The starting design is a nanobody that sits against its target, a MoaD/ThiS family protein from Alphaproteobacteria, using CDR2, CDR3 and part of its framework.

Target sequence: MKILFFGRLADSLGRELELDVPETGCTVAELRGRLAGAVSSPGVRACIDRVIVADSARVLPHHEVAFVPPLSGG

Starting nanobody: QVQLQESGGGTVQPGGSLKLSCSAAPESGSSIAAMGWFRQAPGQEREFVAGIFWGNGDTYYADSVKGRFTISRDNAMNAVYLQMNSVKAEDTAVYYCAALLKSRSGGVIRVNNYWGQGTQVTVSS

Co-folded model of the target and the binder:
Amino acid sequence: MKILFFGRLADSLGRELELDVPETGCTVAELRGRLAGAVSSPGVRACIDRVIVADSARVLPHHEVAFVPPLSGG
Amino acid sequence: QVQLQESGGGTVQPGGSLKLSCSAAPESGSSIAAMGWFRQAPGQEREFVAGIFWGNGDTYYADSVKGRFTISRDNAMNAVYLQMNSVKAEDTAVYYCAALLKSRSGGVIRVNNYWGQGTQVTVSS
């Protein structure tokens, strides 16, 4: 699965990384845990195919997931 | 592809201090992207505590520990430390080290998350 990072997250992690996800998928919450807390800061939003989603949303291996830092925290 | 070795847990009085350590030994061809600490108290889910990005050294914290805990690193030793000050009863938990490693495979950069075995911190009078 492809993961995209924006803003200060991109500066820290790079713009794009790949992570293995089960064929049955996982939740966004589980995905955040698989990133060792790097996107667990308050206000970091998750997007699937450019749509902001809740942490309960399901991610499949073919999805493109993006993490976007909070604007106002700047 | 990495071994994480945690140390420094124990019993501490409320208001006291304790320092946790975690070292990583990544295999050749991989590098640390970030390291951090999580904790899990009895009957609760594992929660994020603090982390540090390996490239630029930026730190980030859960709201519950800001101002009391400090995360730091030693790049040469591939180690991360958690200085716990002004500890409270609610800080009692098993503390887990976490590491995010990057490796290049097939022209892409892949990441994997690894957990340590955990170290017990008990805050009691």

Numbering runs sequentially along each chain, with no antibody scheme. Nothing here is measured in a lab: every structure and every outcome is a computational prediction.

CDR3 lies along a target strand, where binder Ile109 and Val111 form backbone hydrogen bonds with target Glu18, and binder Arg110 pairs with target Glu18 and Asp20. In CDR2, Phe53 rests against target Ser12, Leu13 and Ala38. The binder's Phe38, Phe48, Tyr60, Ala98, Leu100 and Asn113 cover the target's helix end and loop from Arg34 to Ser40.

The first variant puts serine in place of Arg110 in CDR3, and the result is a large predicted loss. Arginine forms salt bridges with target Glu18 and Asp20, whereas the serine variant has no reliable modelled placement on the target. Serine is short and uncharged, so the likely cause is that this acidic patch loses its partner. Arg110 stays.

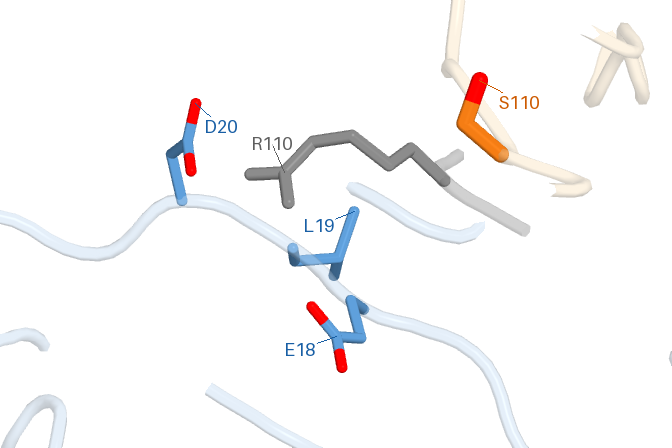
Serine in place of binder Arg110 near target Glu18, Leu19 and Asp20, with the old side chain gray, the new one orange and target residues blue. The close-ups each come from a single predicted structure, whose polar contacts are dashed; the discussion ignores those that don't recur across predictions.

With isoleucine in place of Val108, also in CDR3, predicted binding is about the same. Both branched hydrocarbon side chains lie against target Glu18, and the extra carbon finds no new partner. The salt bridge from binder Arg110 to Glu18 disappears at no evident cost, hinting that Asp20 is the more important partner. The starting design remains the running best.

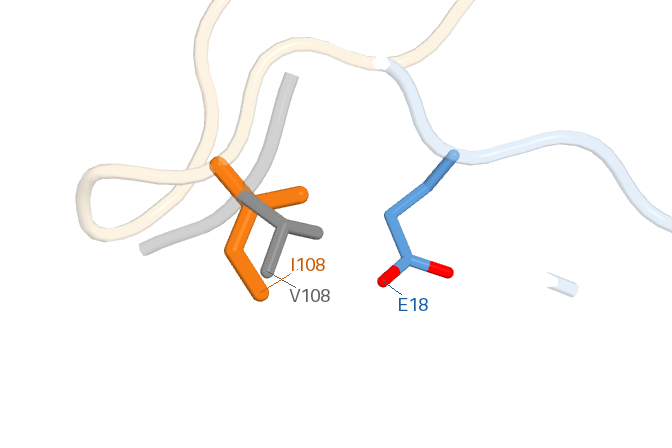
Isoleucine in place of binder Val108, beside target Glu18.

Methionine in place of Ile109, next along CDR3, scores level with the running best and is not kept. Like isoleucine, it touches target Leu17 and makes a backbone hydrogen bond with Glu18. That bond uses main-chain atoms, so it can survive a change from a branched side chain to a flexible one.

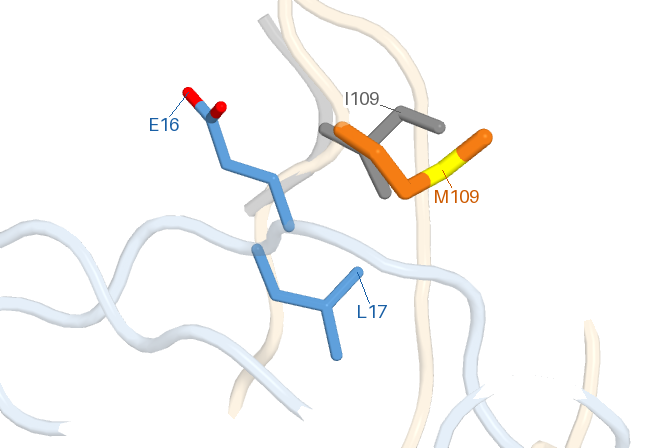
Methionine in place of binder Ile109, with target Glu16 and Leu17.

Tyrosine in place of Phe53 in CDR2 is predicted to strengthen binding. The ring still lies against target Ser12, Leu13 and Ala38, and the residue adds a hydrogen bond to the backbone of Ala38. That bond may contribute, but other contacts shift too: binder Tyr60 leaves Ala38, and binder Asn113 loses its hydrogen bond to target Ala36. This variant becomes the running best.

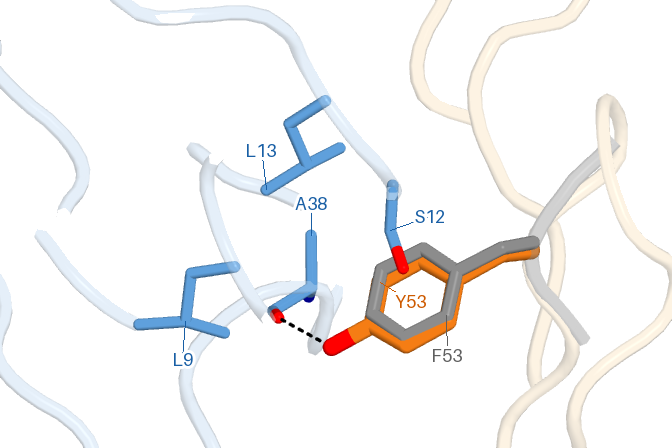
Tyrosine in place of binder Phe53, among target Leu9, Ser12, Leu13 and Ala38.

The next variant combines glutamine in place of Tyr60 in CDR2 with serine in place of Ala98 in CDR3, and it scores far below the running best. In that design, Tyr60 hydrogen-bonds to the backbone of target Gly37 and lies over Gly37 and Ser41, while Ala98 touches target Ala36. The variant yields no trustworthy complex. Losing a flat ring over the loop could be responsible, as could a hydroxyl at a small nonpolar contact. Neither replacement is kept.

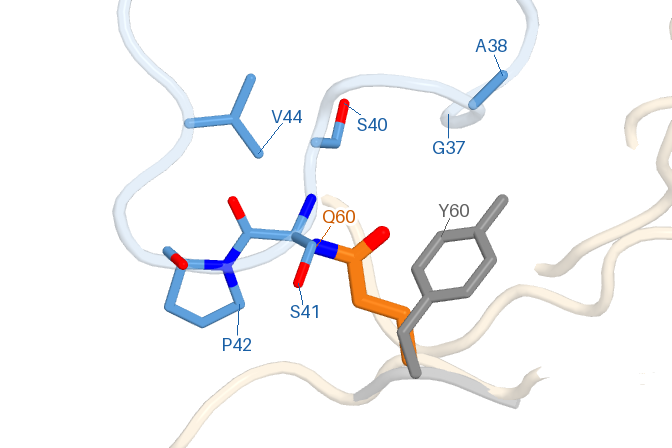
Glutamine in place of binder Tyr60, laid onto the earlier design's pose near target Gly37, Ala38, Ser40, Ser41 and Pro42.

Histidine in place of Ile109 leaves predicted binding essentially unchanged. The side-chain contact with target Leu17 goes, while the backbone hydrogen bond with Glu18 remains. Together with the methionine result, this suggests that the position contributes mainly through its backbone. Isoleucine stays in the running best.

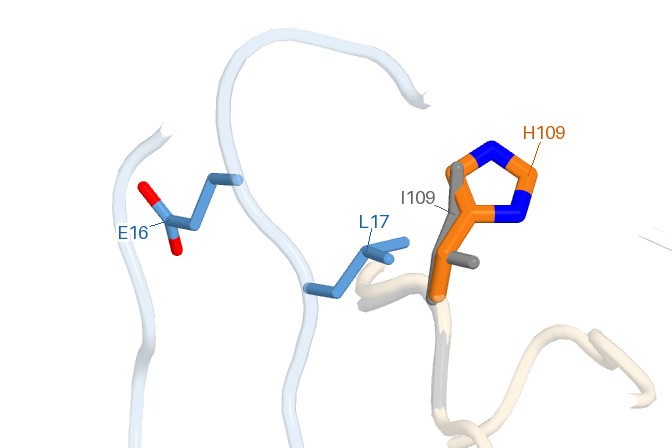
Histidine in place of binder Ile109, with target Glu16 and Leu17.

Arginine in place of Gly55 in CDR2, together with glutamine in place of Asn112 in CDR3, gives a predicted gain. Glycine has no lasting target contact, whereas arginine hydrogen-bonds to the backbone of target Asp11 and touches Ser12. Binder Asp63 also comes to rest on target Pro42. Position 112 makes no consistent contact with either side chain. The new contacts are at 55, but an indirect effect of glutamine cannot be excluded, so the credit belongs to the pair. Both are carried forward.

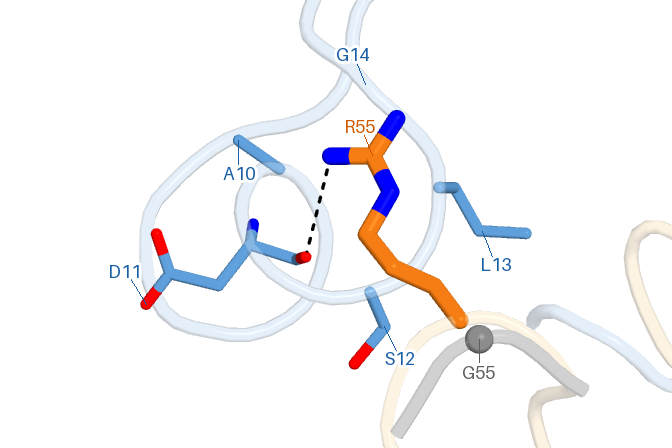
Arginine in place of binder Gly55, beside the target stretch from Ala10 to Gly14.

A CDR3 variant with threonine in place of Ile109, alanine in place of Val111 and serine in place of Asn113 scores above the running best. Thr109 gives up the contact with target Leu17, and Ala111 keeps Leu17 but no longer reaches Leu19. Both retain their backbone bonds with Glu18. Ser113 touches target Arg34, as asparagine does, and adds a hydrogen bond to its backbone. Binder Arg110 loses its salt bridge to Glu18.

All three side chains are smaller, which may let CDR3 settle more comfortably between the target's strand and helix, though their contributions cannot be separated. This is the new running best.

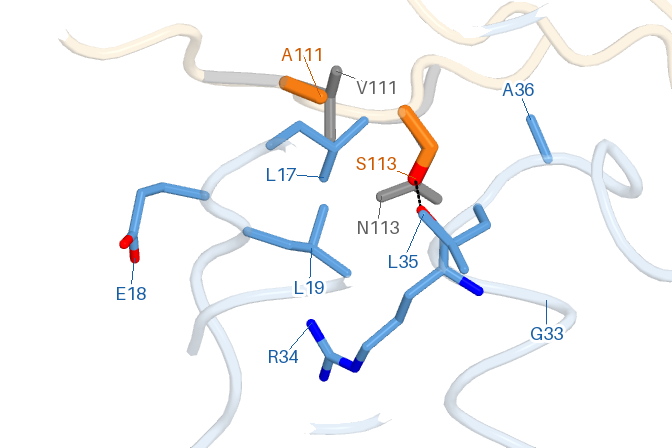
Alanine in place of binder Val111 and serine in place of Asn113, with target Leu17 to Leu19 and Gly33 to Ala36.

Asparagine in place of Tyr53 is predicted to weaken binding sharply. Tyrosine spans target Ser12, Leu13 and Ala38, but asparagine reaches only Ser12, to which it hydrogen-bonds. Nearby, the hydrogen bonds from binder Asn56 to target Ser12 and from binder Tyr60 to target Gly37 are lost. New contacts of binder Phe38 with target Gly33 and binder Thr109 with target Leu17 do not compensate. A short polar side chain apparently cannot fill the space between helix and loop, and Tyr53 is retained.

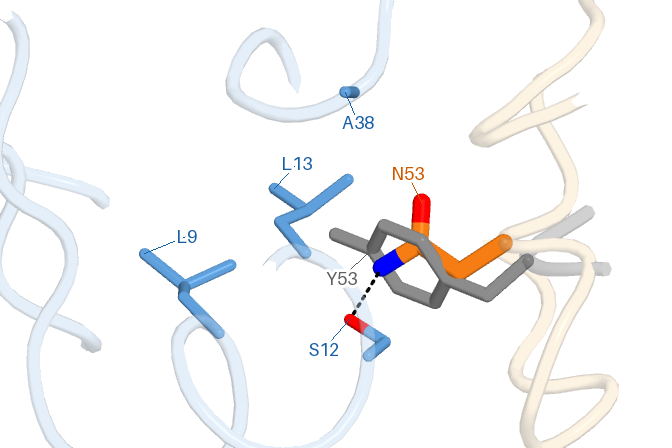
Asparagine in place of binder Tyr53, among target Leu9, Ser12, Leu13 and Ala38.

Proline in place of Tyr53, tyrosine in place of Leu100 and asparagine in place of Ser113 together bring a large predicted loss. No dependable binding position emerges, so only the old contacts offer clues. Proline removes the ring at 53 and constrains the CDR2 backbone. Tyrosine may crowd the spot where Leu100 meets target Leu35. Asparagine displaces the serine bonded to target Arg34, although earlier designs accommodate it. The blame cannot be assigned, and all three are dropped.

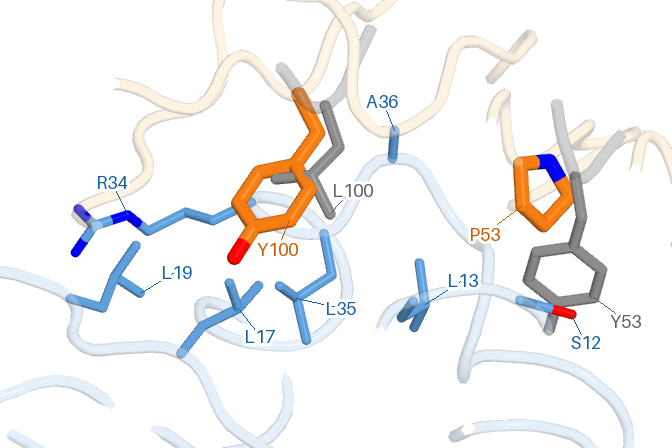
Tyrosine in place of binder Leu100 and proline in place of Tyr53, with target residues including Ser12, Leu13, Leu17 and Leu35.

In CDR2, methionine in place of Arg55, glycine in place of Asp58 and phenylalanine in place of Tyr60 score about even with the running best. Met55 touches target Ser12 instead of bonding to Asp11. Gly58 abandons the salt bridge that Asp58 makes with target Arg8. Phe60 loses the hydrogen bond to target Gly37 but still covers Gly37 and Ser41, and adds Ala38. Either these polar contacts matter little or the added packing offsets them. The running best is unchanged.

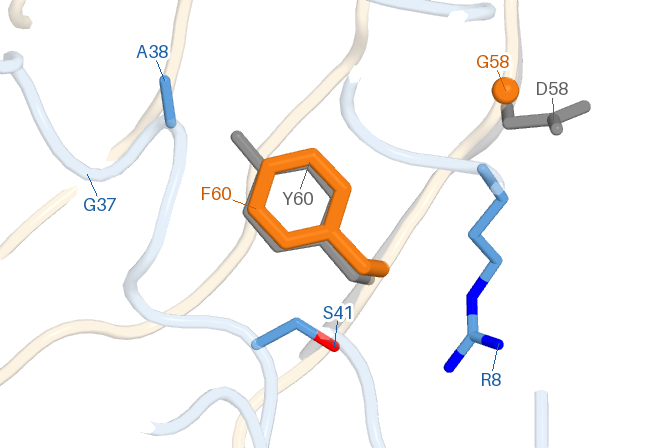
Phenylalanine in place of binder Tyr60 and glycine in place of Asp58, with target Arg8, Gly37, Ala38 and Ser41.

Going back to phenylalanine in place of Tyr53 makes no clear difference to predicted binding. The ring keeps its contacts with target Ser12, Leu13 and Ala38, losing only the hydrogen bond to Ala38. Tyrosine's earlier advantage therefore seems to depend on the surrounding design, with the aromatic ring as the consistent requirement. Tyr53 stays.

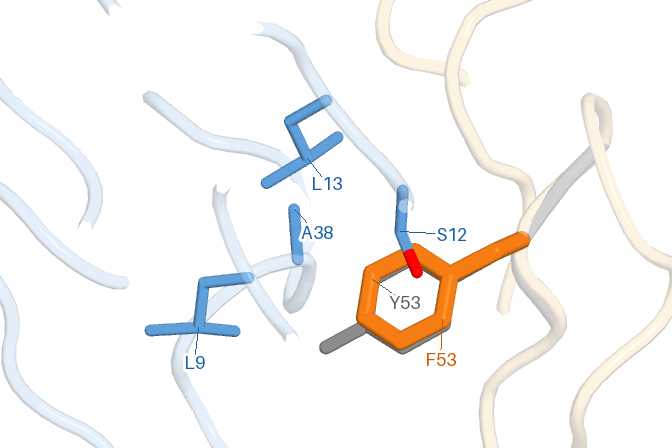
Phenylalanine in place of binder Tyr53, among target Leu9, Ser12, Leu13 and Ala38.

A variant with serine in place of Ala33 in CDR1, plus isoleucine in place of Thr109 and leucine in place of Ala111 in CDR3, falls far below the running best. It cannot be placed on the target with confidence. Ala33 only grazes target Leu13, and Ile109 is tolerated in earlier designs. That makes Leu111 a reasonable suspect: alanine and valine both fit against target Leu17, but a longer side chain might disrupt the backbone pairing with Glu18. This remains an inference, and none of the three is kept.

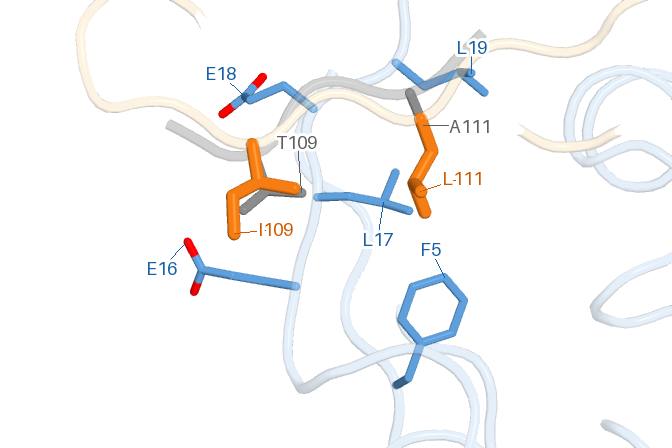
Leucine in place of binder Ala111 and isoleucine in place of Thr109, laid onto the earlier design's pose near target Phe5 and Glu16 to Leu19.

Serine in place of Arg55 is neutral for predicted binding. Arginine's hydrogen bond to the backbone of target Asp11 gives way to one with the backbone of Ser12. Neither length nor positive charge appears necessary here, and the running best keeps its arginine.

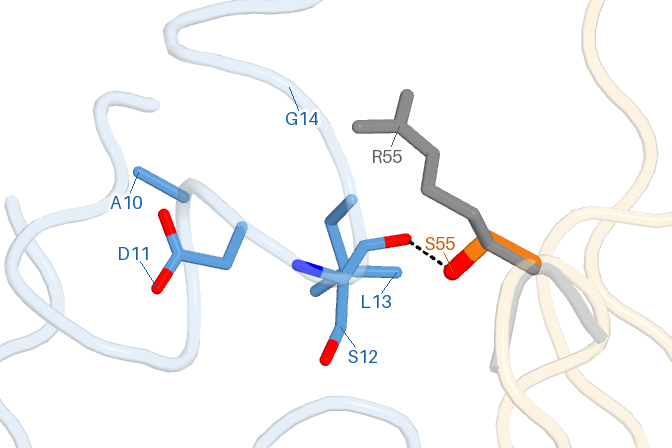
Serine in place of binder Arg55, beside the target stretch from Ala10 to Gly14.

With arginine in place of Ser103 in CDR3, the variant scores much like the running best and is set aside. Neither residue holds a contact with the target, so the added charge has no evident partner.

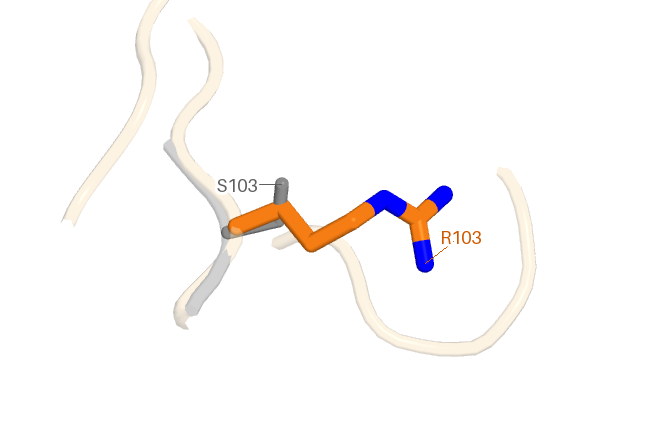
Arginine in place of binder Ser103, with no target residue close enough to be drawn.

Leucine in place of Arg55 brings neither a predicted gain nor a loss. It merely brushes target Asp11 and Ser12, and the hydrogen bond to Asp11 is gone. Since serine and leucine both serve as well as arginine, that bond is unlikely to explain the earlier gain from Arg55 and Gln112. The contacts leave that gain unexplained, and Arg55 remains.

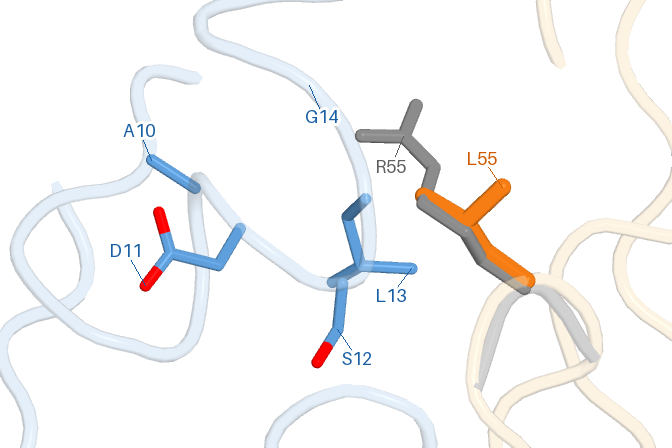
Leucine in place of binder Arg55, beside the target stretch from Ala10 to Gly14.

Asparagine in place of Ala33, combined with alanine in place of Tyr53, is predicted to weaken binding. Asn33 skims target Leu17 as well as Leu13, while Ala53 retains only Ser12. Binder Tyr60 comes off target Gly37, and binder Ser113 loses its hydrogen bond to target Arg34. Binder Asn56 and Asp58 gain contacts with target Ser12, and binder Phe38 with target Gly33, but these do not make up the difference. The missing ring is the likelier cause, although it is not tested alone here. Both replacements are discarded.

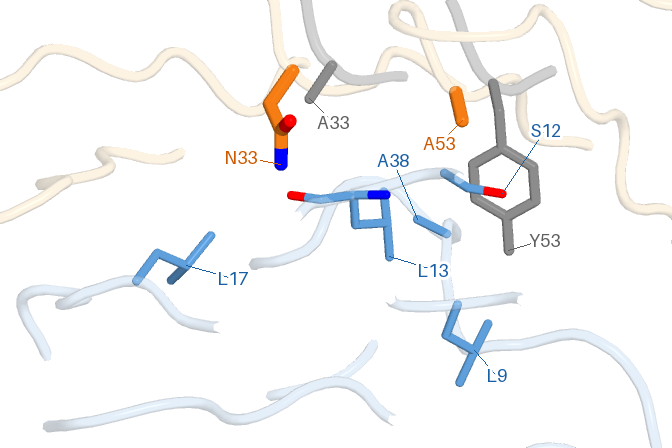
Alanine in place of binder Tyr53 and asparagine in place of Ala33, with target Leu9, Ser12, Leu13, Leu17 and Ala38.

Leucine in place of Tyr53, paired with threonine in place of Ala111, produces a large predicted loss. Leu53 touches target Ser12 and Ala38 but loses Leu13 and the hydrogen bond to Ala38. Thr111 keeps alanine's contacts and adds a hydrogen bond to the backbone of target Glu18, and binder Ala34 gains a contact with target Ala38. However, binder Val108 and Thr109 both disengage from Glu18, and binder Trp115 leaves target Gly33. Poorer filling at 53, disturbed strand pairing, or both could be responsible, and neither replacement is kept.

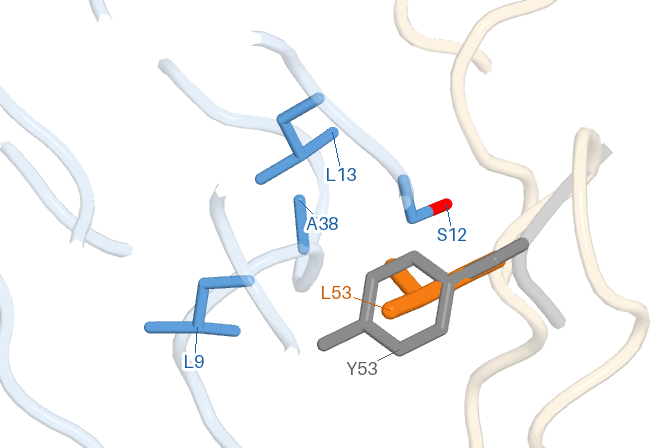
Leucine in place of binder Tyr53, among target Leu9, Ser12, Leu13 and Ala38.

The best design overall carries Tyr53, Arg55, Thr109, Ala111, Gln112 and Ser113. It scores far above the starting nanobody, and its interface is predicted with confidence.

Final nanobody: QVQLQESGGGTVQPGGSLKLSCSAAPESGSSIAAMGWFRQAPGQEREFVAGIYWRNGDTYYADSVKGRFTISRDNAMNAVYLQMNSVKAEDTAVYYCAALLKSRSGGVTRAQSYWGQGTQVTVSS

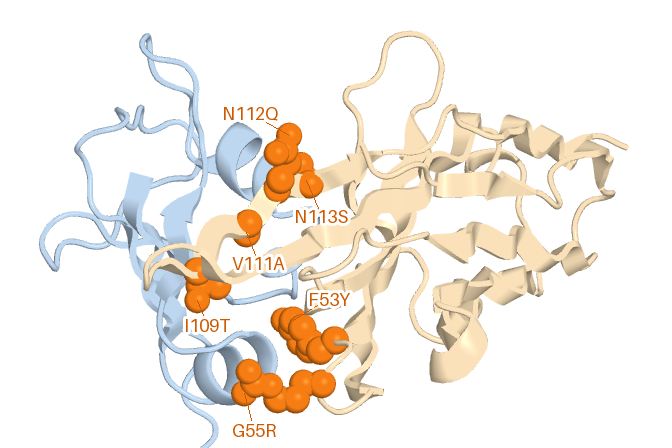
The whole final complex, with the target pale blue, the binder pale orange and side chains that differ from the start as orange spheres.

For this target, the predictions favor an aromatic ring at binder position 53, bridging target Ser12, Leu13 and Ala38, and arginine at 110, facing target Asp20. They favor CDR3 backbone pairing with target Glu18 through positions 109 and 111, best seen with the compact combination of Thr109, Ala111 and Ser113. Over the target's Leu35 to Ser41 stretch, the best-scoring designs keep a ring at binder position 60, along with Ala98, Leu100 and the framework's Phe38 and Phe48, though none of these is tested alone.

Binder positions 55, 103 and 109 accept varied side chains, and 108 takes valine or isoleucine. The predictions argue against removing the ring at 53 or the arginine at 110. More tentatively, because the evidence comes from combined replacements, they also disfavor leucine or threonine at 111, tyrosine at 100, and polar replacements at 60 and 98 together.